# Recognition of a GNAT acetyltransferase by a minibinder

The target is a GNAT family acetyltransferase from Eubacteriales, possibly a single domain of the protein. Its site comprises the edge of a β-sheet, the neighbouring loops and the start of a helix.

Target sequence: MVLAAARNEADKRIGGSDMFQMRYLAESDKEYWYTLDKHLPEAEFIKKVTDKRGYIILDDEKPIGILRYNMFWDNTPFLTLIYIDFAYHKKGYGRKAMEFWENEMFMVKAL

Starting binder, 79 residues: MKITELGSETFQLTEDITVKEILLIDDEGDVFFRFEPFDKNGKLLFNARSSAPSEDKEEAIKLARENGKDLLEDIFGPN

Folding the sequences together gives this model.
């Protein structure tokens, strides 16, 4: 009982309300994606899902933004769109999203 | 869908980062911005997008601009 309560409190403090996450874009995210990225051709949305070149940005499992990129030539990623709901901007989420994505790309990022 | 550039401006976000803000409109009348930050060598770093509801076009432009600048300050600002 105490351990369960302590684990619940630890979960709350570690990531409950302050838990930043990013995950790959899935087909099921289409409606949310298009509320933010109205002009993306549907063929490109499919490619972002299939090629894992899109992400959903989350705070405590709630979507707060999106990110997509292309590979230039064979190994040069370029972030083609980032958007974060400004209601979450003062929490450093823009920086966290860039850091996460840069770590994912690893090959072309210096410093 | 056709997207038309209505105008652009540049500003210094930091000593090392120059930003080109581009105001765009689609053929449904919705306005939005593309923000293009450049490093001190002139390299485009990434694209960011910002939009707001377009019920009042002038207010939508103001809010979209402010939101996009806030995002860039979040990305490039101090920790």
């Amino acid at each position: 009982m105490v351990l369960a309560a302590a684990r619940n409190e630890a979960d709350k403090r570690i990531g409950g309300s302050d838990m930043f996450q990013m995950r790959y874009l899935a087909e099921s995210d289409k409606e949310y994606w298009y509320t933010l990225d109205k002009h993306l051709p549907e063929a490109e949305f499919i490619k972002k899902v299939t090629d894992k070149r899109g992400y959903i940005i989350l705070d405590d499992e709630k979507p707060i933004g999106i990110l997509r990129y292309n590979m230039f030539w064979d190994n040069t990623p370029f972030l083609t769109l980032i958007y974060i709901d400004f209601a979450y901007h003062k929490k450093g989420y823009g920086r966290k999203a860039m850091e996460f994505w840069e770590n994912e790309m690893f090959m072309v990022k210096a410093l | 869908m056709k997207i038309t550039e209505l105008g652009s401006e540049t500003f210094q976000l930091t000593e090392d980062i120059t930003v080109k803000e581009i105001l765009l409109i689609d053929d449904e009348g919705d306005v939005f911005f593309r923000f293009e930050p450049f490093d001190k060598n002139g390299k485009l770093l990434f694209n960011a997008r910002s939009s707001a509801p377009s019920e009042d076009k002038e207010e939508a432009i103001k809010l979209a601009r402010e939101n996009g600048k806030d995002l860039l300050e979040d990305i490039f600002g101090p920790n």

All structures and binding outcomes described here come from computation rather than measurement.

Initially, the binder's fourth strand pairs with target Leu79 and Ile82. Its helix lies along the target from Phe86 to Met98, while its other strands meet target Lys38 and His39. Each round makes substitutions in the template, the best binder so far, and is compared with it.

## The sheet edge and its flanks

Round 1 combines p.Glu15Lys and p.Phe46Gly. Our model estimates that they diminish binding, and finds no reliable pose. Binder Glu15 has no steady target contact, whereas Phe46 rests against the hydrophobic target residues Leu79, Ile82 and Met98. Glycine removes that ring and frees the backbone, making it the likelier cause.

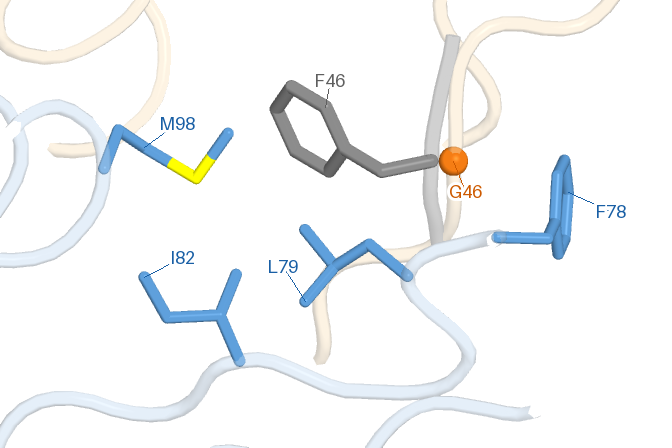
The p.Phe46Gly substitution beside target Phe78, Leu79, Ile82 and Met98, with the old side chain gray, the new orange and the target blue. In every panel, a dashed line is a polar contact in that particular model; the discussion ignores those that don't recur across predictions.

With p.Leu44Lys and p.Ser50Asn in round 2, the binder's predicted hold is essentially unchanged, and the template stays. Lysine leans on target Phe78 as leucine does, plausibly through its aliphatic stem. Asn50 only grazes target Tyr83 and His89, and binder Asn47 leaves target Phe78.

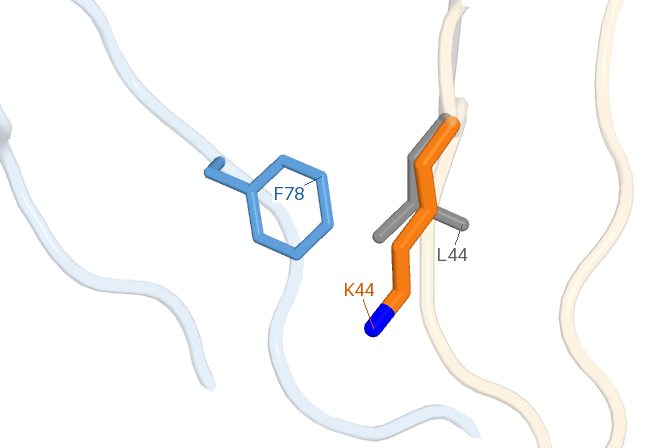
The p.Leu44Lys substitution beside target Phe78.

In round 3, p.Asp26Arg and p.Pro78Leu shift predicted binding unfavorably. Binder Asp26 forms a salt bridge with target Lys38 and a hydrogen bond to target His39. Arginine forfeits both and sets a positive charge beside the lysine, probably a repulsive arrangement. Binder Glu28 also loses its bridge to that lysine, and Leu78 gives up proline's faint contact with target Arg95.

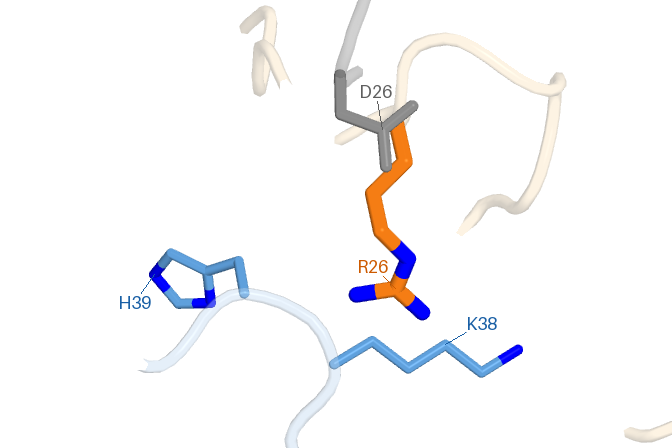
The p.Asp26Arg substitution beside target Lys38 and His39.

## Around the target's aromatic residues

Round 4 introduces p.Pro53Glu and p.Asn67His. Our model estimates that they boost binding, and the variant becomes the template. Binder position 53 has no steady target contact before or after. His67 retains asparagine's packing against target Phe86 and adds a hydrogen bond from its backbone to target His89. An imidazole may suit this aromatic yet polar surface, although the pair shares the credit.

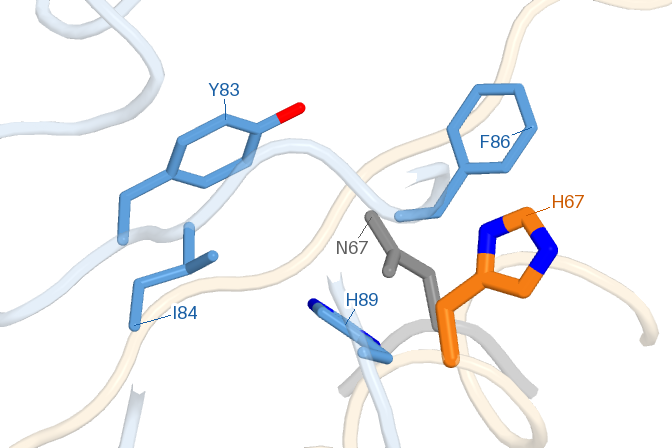
The p.Asn67His substitution beside target Tyr83, Ile84, Phe86 and His89.

With p.Leu44His and the reversion p.Glu53Pro in round 5, the predicted hold tightens, and both are carried forward. His44 maintains the contact with target Phe78. Binder Pro53 now joins Ala52 and Leu63 against target Phe86, and Ser51 hydrogen-bonds to target Tyr83. Enclosing the Phe86 ring may outweigh the losses, which include the bond from binder His67 to target His89.

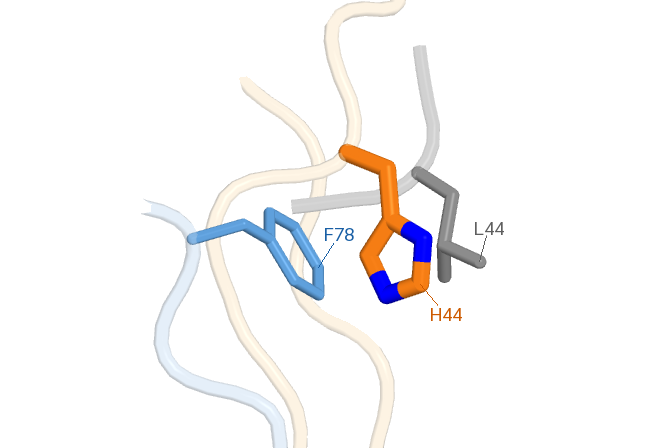
The p.Leu44His substitution beside target Phe78.

Round 6 places p.Val31Leu and p.Ser50Thr in this template, and predicted binding shifts very unfavorably. Binder position 31 has no steady target contact either way, and Thr50 merely brushes target Tyr83, as serine does. Yet binder Ala52, Pro53 and Leu63 all leave target Phe86, suggesting an indirect effect on how the binder sits.

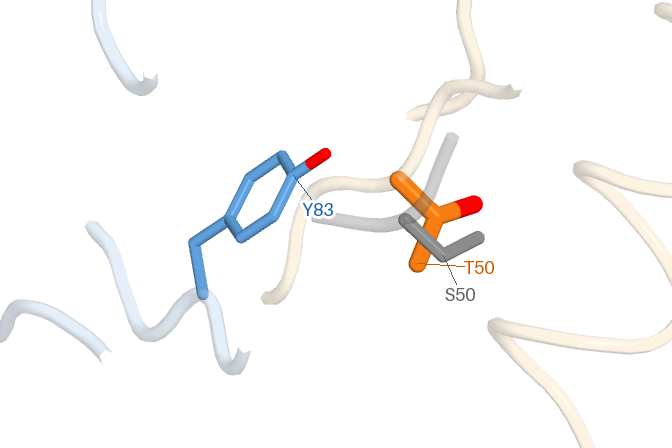
The p.Ser50Thr substitution beside target Tyr83.

Round 7 retries p.Ser50Thr, now with p.Ala60Lys. Our model estimates improved binding, and both enter the template. The contacts do not explain the gain: Thr50 still grazes target Tyr83, position 60 stays off the target, and binder Ser51 loses its hydrogen bond to that tyrosine. Since threonine is tolerated here, p.Val31Leu becomes the main suspect in round 6.

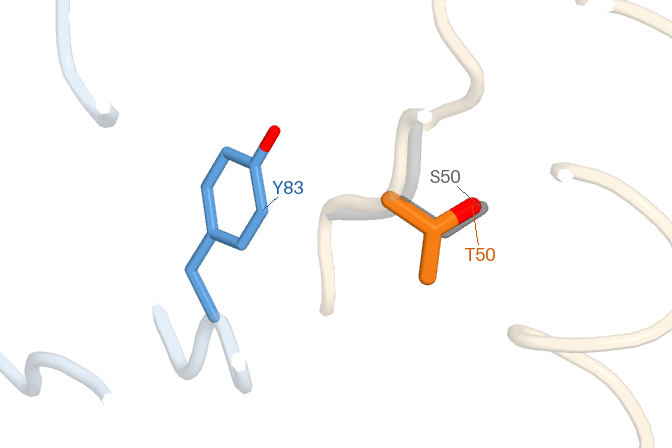
The p.Ser50Thr substitution beside target Tyr83.

## The charged margins

With p.Asp26Tyr and p.Leu63Phe in round 8, the predicted hold loosens greatly, so the template stands. Tyr26 still touches target His39 but lacks aspartate's hydrogen bond to it and salt bridge to target Lys38. Binder Asp30 loses its bridge too. Phe63 stays against target Phe86, while binder Ala52 withdraws. As in round 3, removing the carboxylate at 26 is a plausible cost.

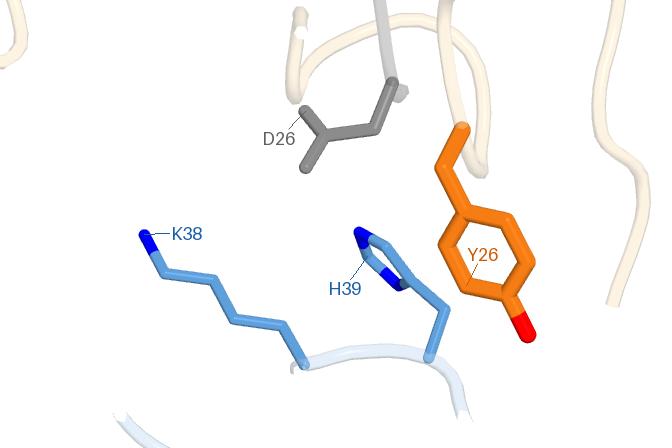
The p.Asp26Tyr substitution beside target Lys38 and His39.

In round 9, p.Asp70Ser and p.Ile75Leu move predicted binding sharply downward. Ser70 touches target Lys90 but cannot reproduce aspartate's salt bridge. Leu75 meets target Gly94 and Met98 as isoleucine does, though binder Asp74 stops packing against target Gly92 and Arg95. Lost charge pairing, altered branching or both may be responsible.

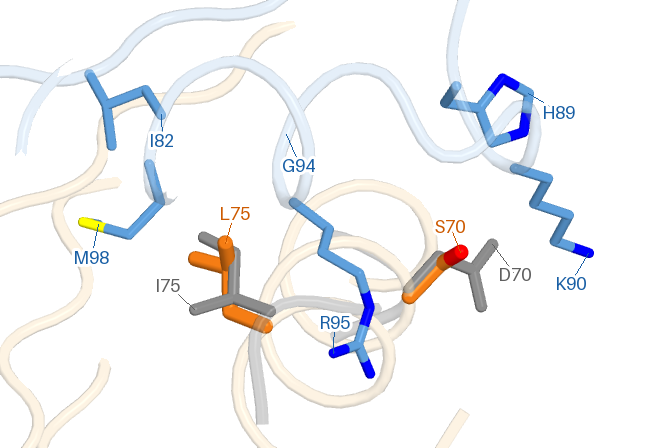
The p.Ile75Leu and p.Asp70Ser substitutions near target Lys90, Gly94, Arg95 and Met98.

Round 10 pairs p.Glu28Tyr with p.Asn47Met, which our model estimates to diminish binding. Met47 preserves the backbone pairing with target Leu79 and Ile82 and reaches target Phe78, but lacks asparagine's hydrogen bond to the backbone of target Thr80. Tyr28 loses glutamate's slight contact with target Lys38, and binder Asp26 loses its bridge there. The added hydrophobic contact apparently fails to repay these polar losses.

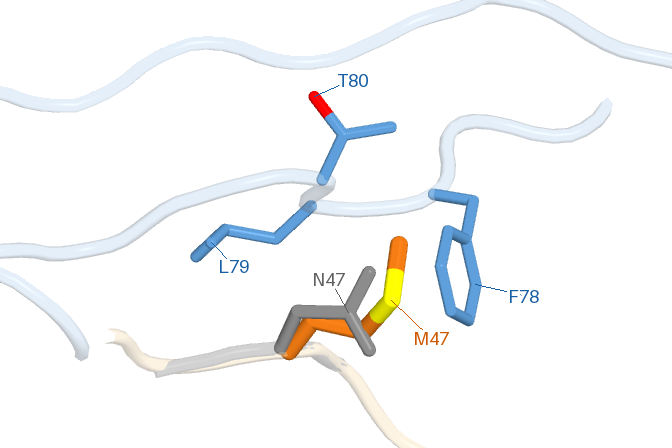
The p.Asn47Met substitution beside target Phe78, Leu79 and Thr80.

## The pairing strand and the binder helix

With p.Arg49Ala and p.Pro53Gln in round 11, the predicted hold loosens greatly. Binder Arg49 lies across target Leu81 and Tyr83 and forms a salt bridge with target Asp37, despite the like charge of target Arg68 nearby. Alanine keeps only the backbone pairing with target Ile82. Meanwhile binder Gln53, Ala52 and Leu63 all lose target Phe86, so either region could account for the decline.

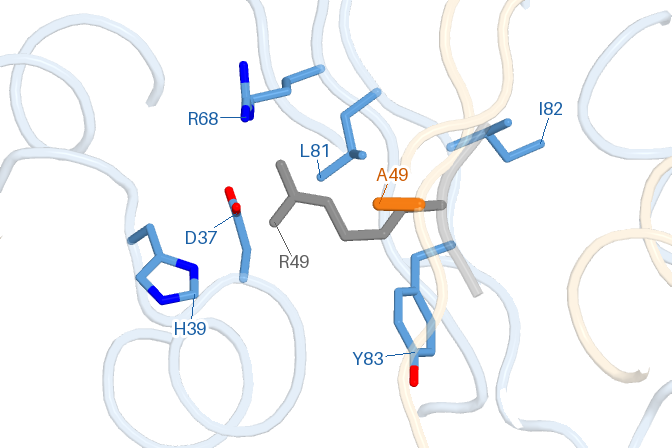
The p.Arg49Ala substitution near target Asp37, Arg68, Leu81, Ile82 and Tyr83.

In round 12, p.Thr50Ile and p.Asp74Glu shift predicted binding unfavorably. Binder Asp74 hydrogen-bonds to the backbone of target Gly94 and Arg95, where a helix start offers NH groups, and pairs with the Arg95 side chain. Glutamate keeps the backbone bonds but loses the salt bridge, perhaps because it is too long. Ile50 reaches target His89, while binder His67 parts from target Ile84.

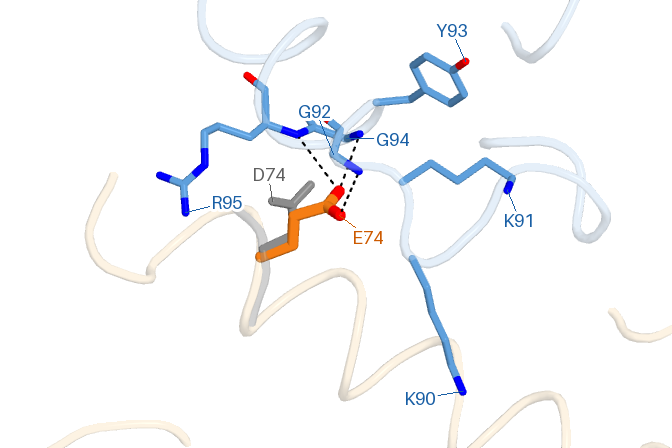
The p.Asp74Glu substitution beside target Gly92, Tyr93, Gly94 and Arg95.

## The hydrophobic patch and Phe86 loop

Round 13 combines p.Ile3Phe and p.Phe46Arg. Our model estimates greatly diminished binding and cannot place the binder with confidence, so new contacts are unknown. In the template, Ile3 rests on target His39 and Phe46 on target Leu79, Ile82 and Met98. Putting a charge on that nonpolar patch is probably costly, though the bulkier Phe3 may contribute.

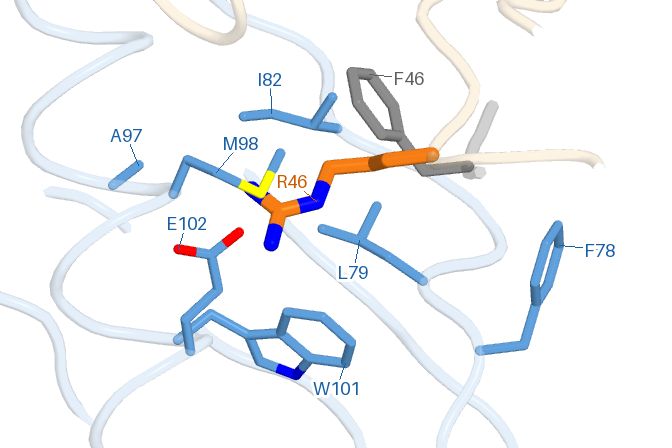
The p.Phe46Arg variant laid onto the template's pose, near target Phe78, Leu79, Ile82 and Met98.

With p.Phe46Leu and p.His67Phe in round 14, the predicted hold is much looser. Leu46 reaches target Leu79 and Met98 but not Ile82, suggesting that size matters alongside hydrophobicity. Phe67 packs against target Phe86 and His89, but loses histidine's contact with target Ile84, including a hydrogen bond to its backbone that a phenyl ring cannot make. Binder Ala52 and Leu63 also leave target Phe86.

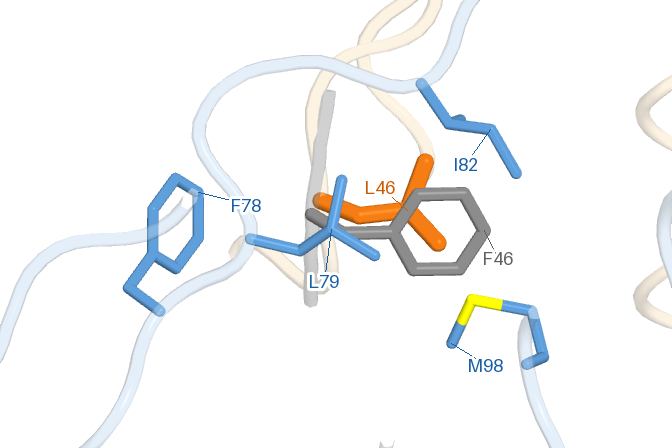
The p.Phe46Leu substitution beside target Phe78, Leu79, Ile82 and Met98.

In round 15, p.Thr50Ile and p.His67Lys lower predicted binding steeply. Lys67 keeps target Phe86 but, like Phe67, loses target Ile84. Ile50 packs against target Tyr83 and Phe86, while its neighbour Arg49 loses both the bridge to target Asp37 and the backbone pairing with target Ile82. The extra packing may come at the expense of strand alignment.

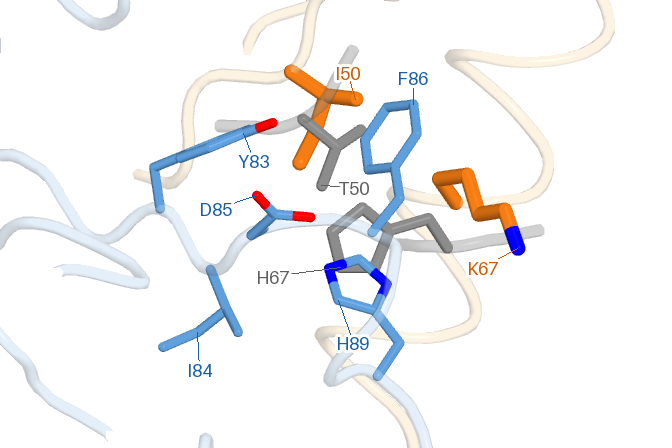
The p.His67Lys and p.Thr50Ile substitutions near target Tyr83, Ile84, Phe86 and His89.

Round 16 introduces p.Leu71Phe and p.Gly77Leu, for which our model estimates a large loss of binding. Binder Leu71 only skims target Ile84 and Gly94, whereas phenylalanine presses on both and on target Ile82. However, binder His67 stops packing on target Ile84, and Asp74 loses its bond to target Gly94, hinting at crowding. Leu77 retains the backbone bond to target Arg95 but may strain a turn suited to glycine.

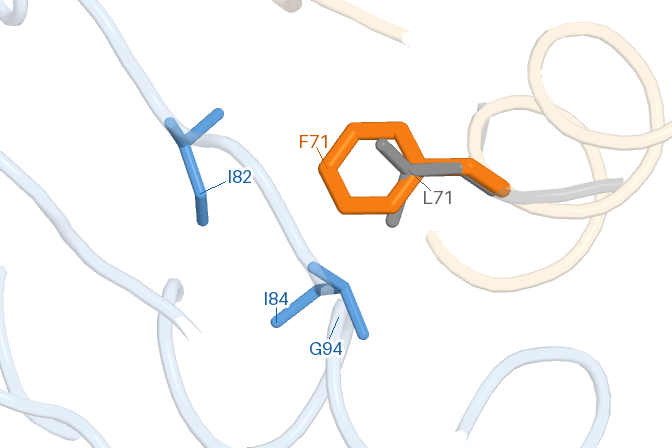
The p.Leu71Phe substitution beside target Ile82, Ile84 and Gly94.

## The strand beside Tyr83

With p.Arg49Met and p.Leu63Trp in round 17, the predicted hold loosens. Methionine preserves arginine's packing on target Leu81 and Tyr83 but not its bridge to target Asp37. The milder decline than in round 11 is consistent with a useful role for that packing, although the accompanying substitutions differ. Trp63 stays on target Phe86, while binder Ala52 leaves it and His67 loses target Ile84.

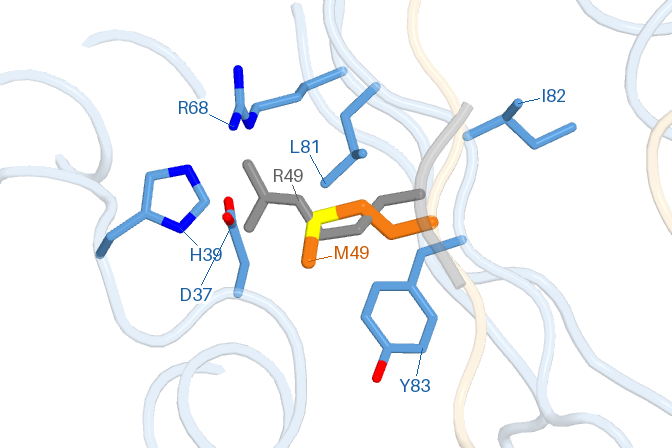
The p.Arg49Met substitution near target Asp37, Arg68, Leu81, Ile82 and Tyr83.

In round 18, p.Thr50Ser and p.Ser51Asp shift predicted binding unfavorably. Binder position 50 still only grazes target Tyr83. Asp51 packs against that ring more fully than serine does, but gains no salt bridge. Binder Arg49 loses its bridge to target Asp37, perhaps diverted by the new carboxylate, and His67 stops packing on target Ile84.

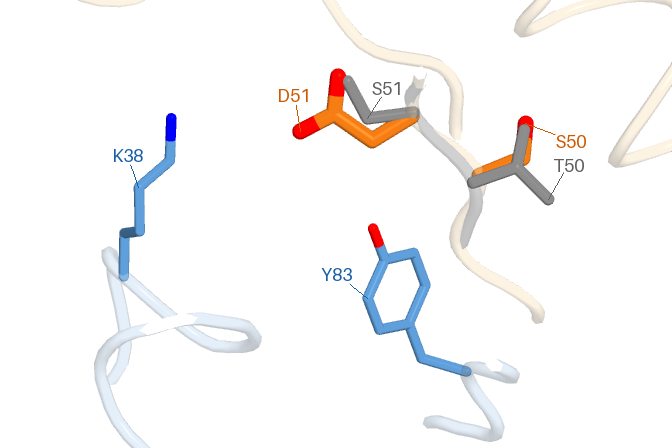
The p.Ser51Asp and p.Thr50Ser substitutions near target Lys38 and Tyr83.

## What the site asks of a binder

The best design overall is the template from round 7, carrying p.Leu44His, p.Ser50Thr, p.Ala60Lys and p.Asn67His. Its interface is confidently modelled, and its predicted binding far exceeds that of the starting design.

Final sequence: MKITELGSETFQLTEDITVKEILLIDDEGDVFFRFEPFDKNGKHLFNARTSAPSEDKEEKIKLAREHGKDLLEDIFGPN

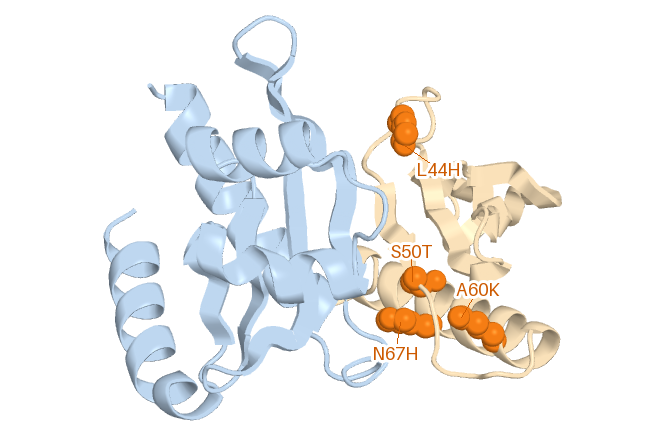
The whole final complex, with the target pale blue, the binder pale orange and side chains that differ from the start as orange spheres.

Because substitutions come in pairs, individual preferences remain inferences. The predictions favor a binder strand paired with target Leu79 and Ile82, flanked by a large aromatic residue, Phe46, that covers both and target Met98. Along that strand, they favor Asn47 for bonding to the target backbone and Arg49 for combining a long stem with a charge that meets target Asp37.

At target Phe86, they favor a cluster of binder Ala52, Pro53, Leu63 and His67, whose polar ring also bonds to the backbone of target Ile84. Binder Ile75 supplies nonpolar packing on target Gly94 and Met98. At the margins, they favor aspartates: binder 26 and 30 facing target Lys38, 70 facing target Lys90, and 74 facing target Arg95 and the helix start. Binder position 44, against target Phe78, appears more permissive.

The predictions disfavor shrinking or charging binder position 46, replacing Asp26, Asp70 or Asp74, and adding bulk at 63 or 71 or isoleucine at 50. Even a conservative change away from the interface, such as p.Val31Leu, deserves caution, and a new contact is best judged together with the neighbouring contacts it displaces.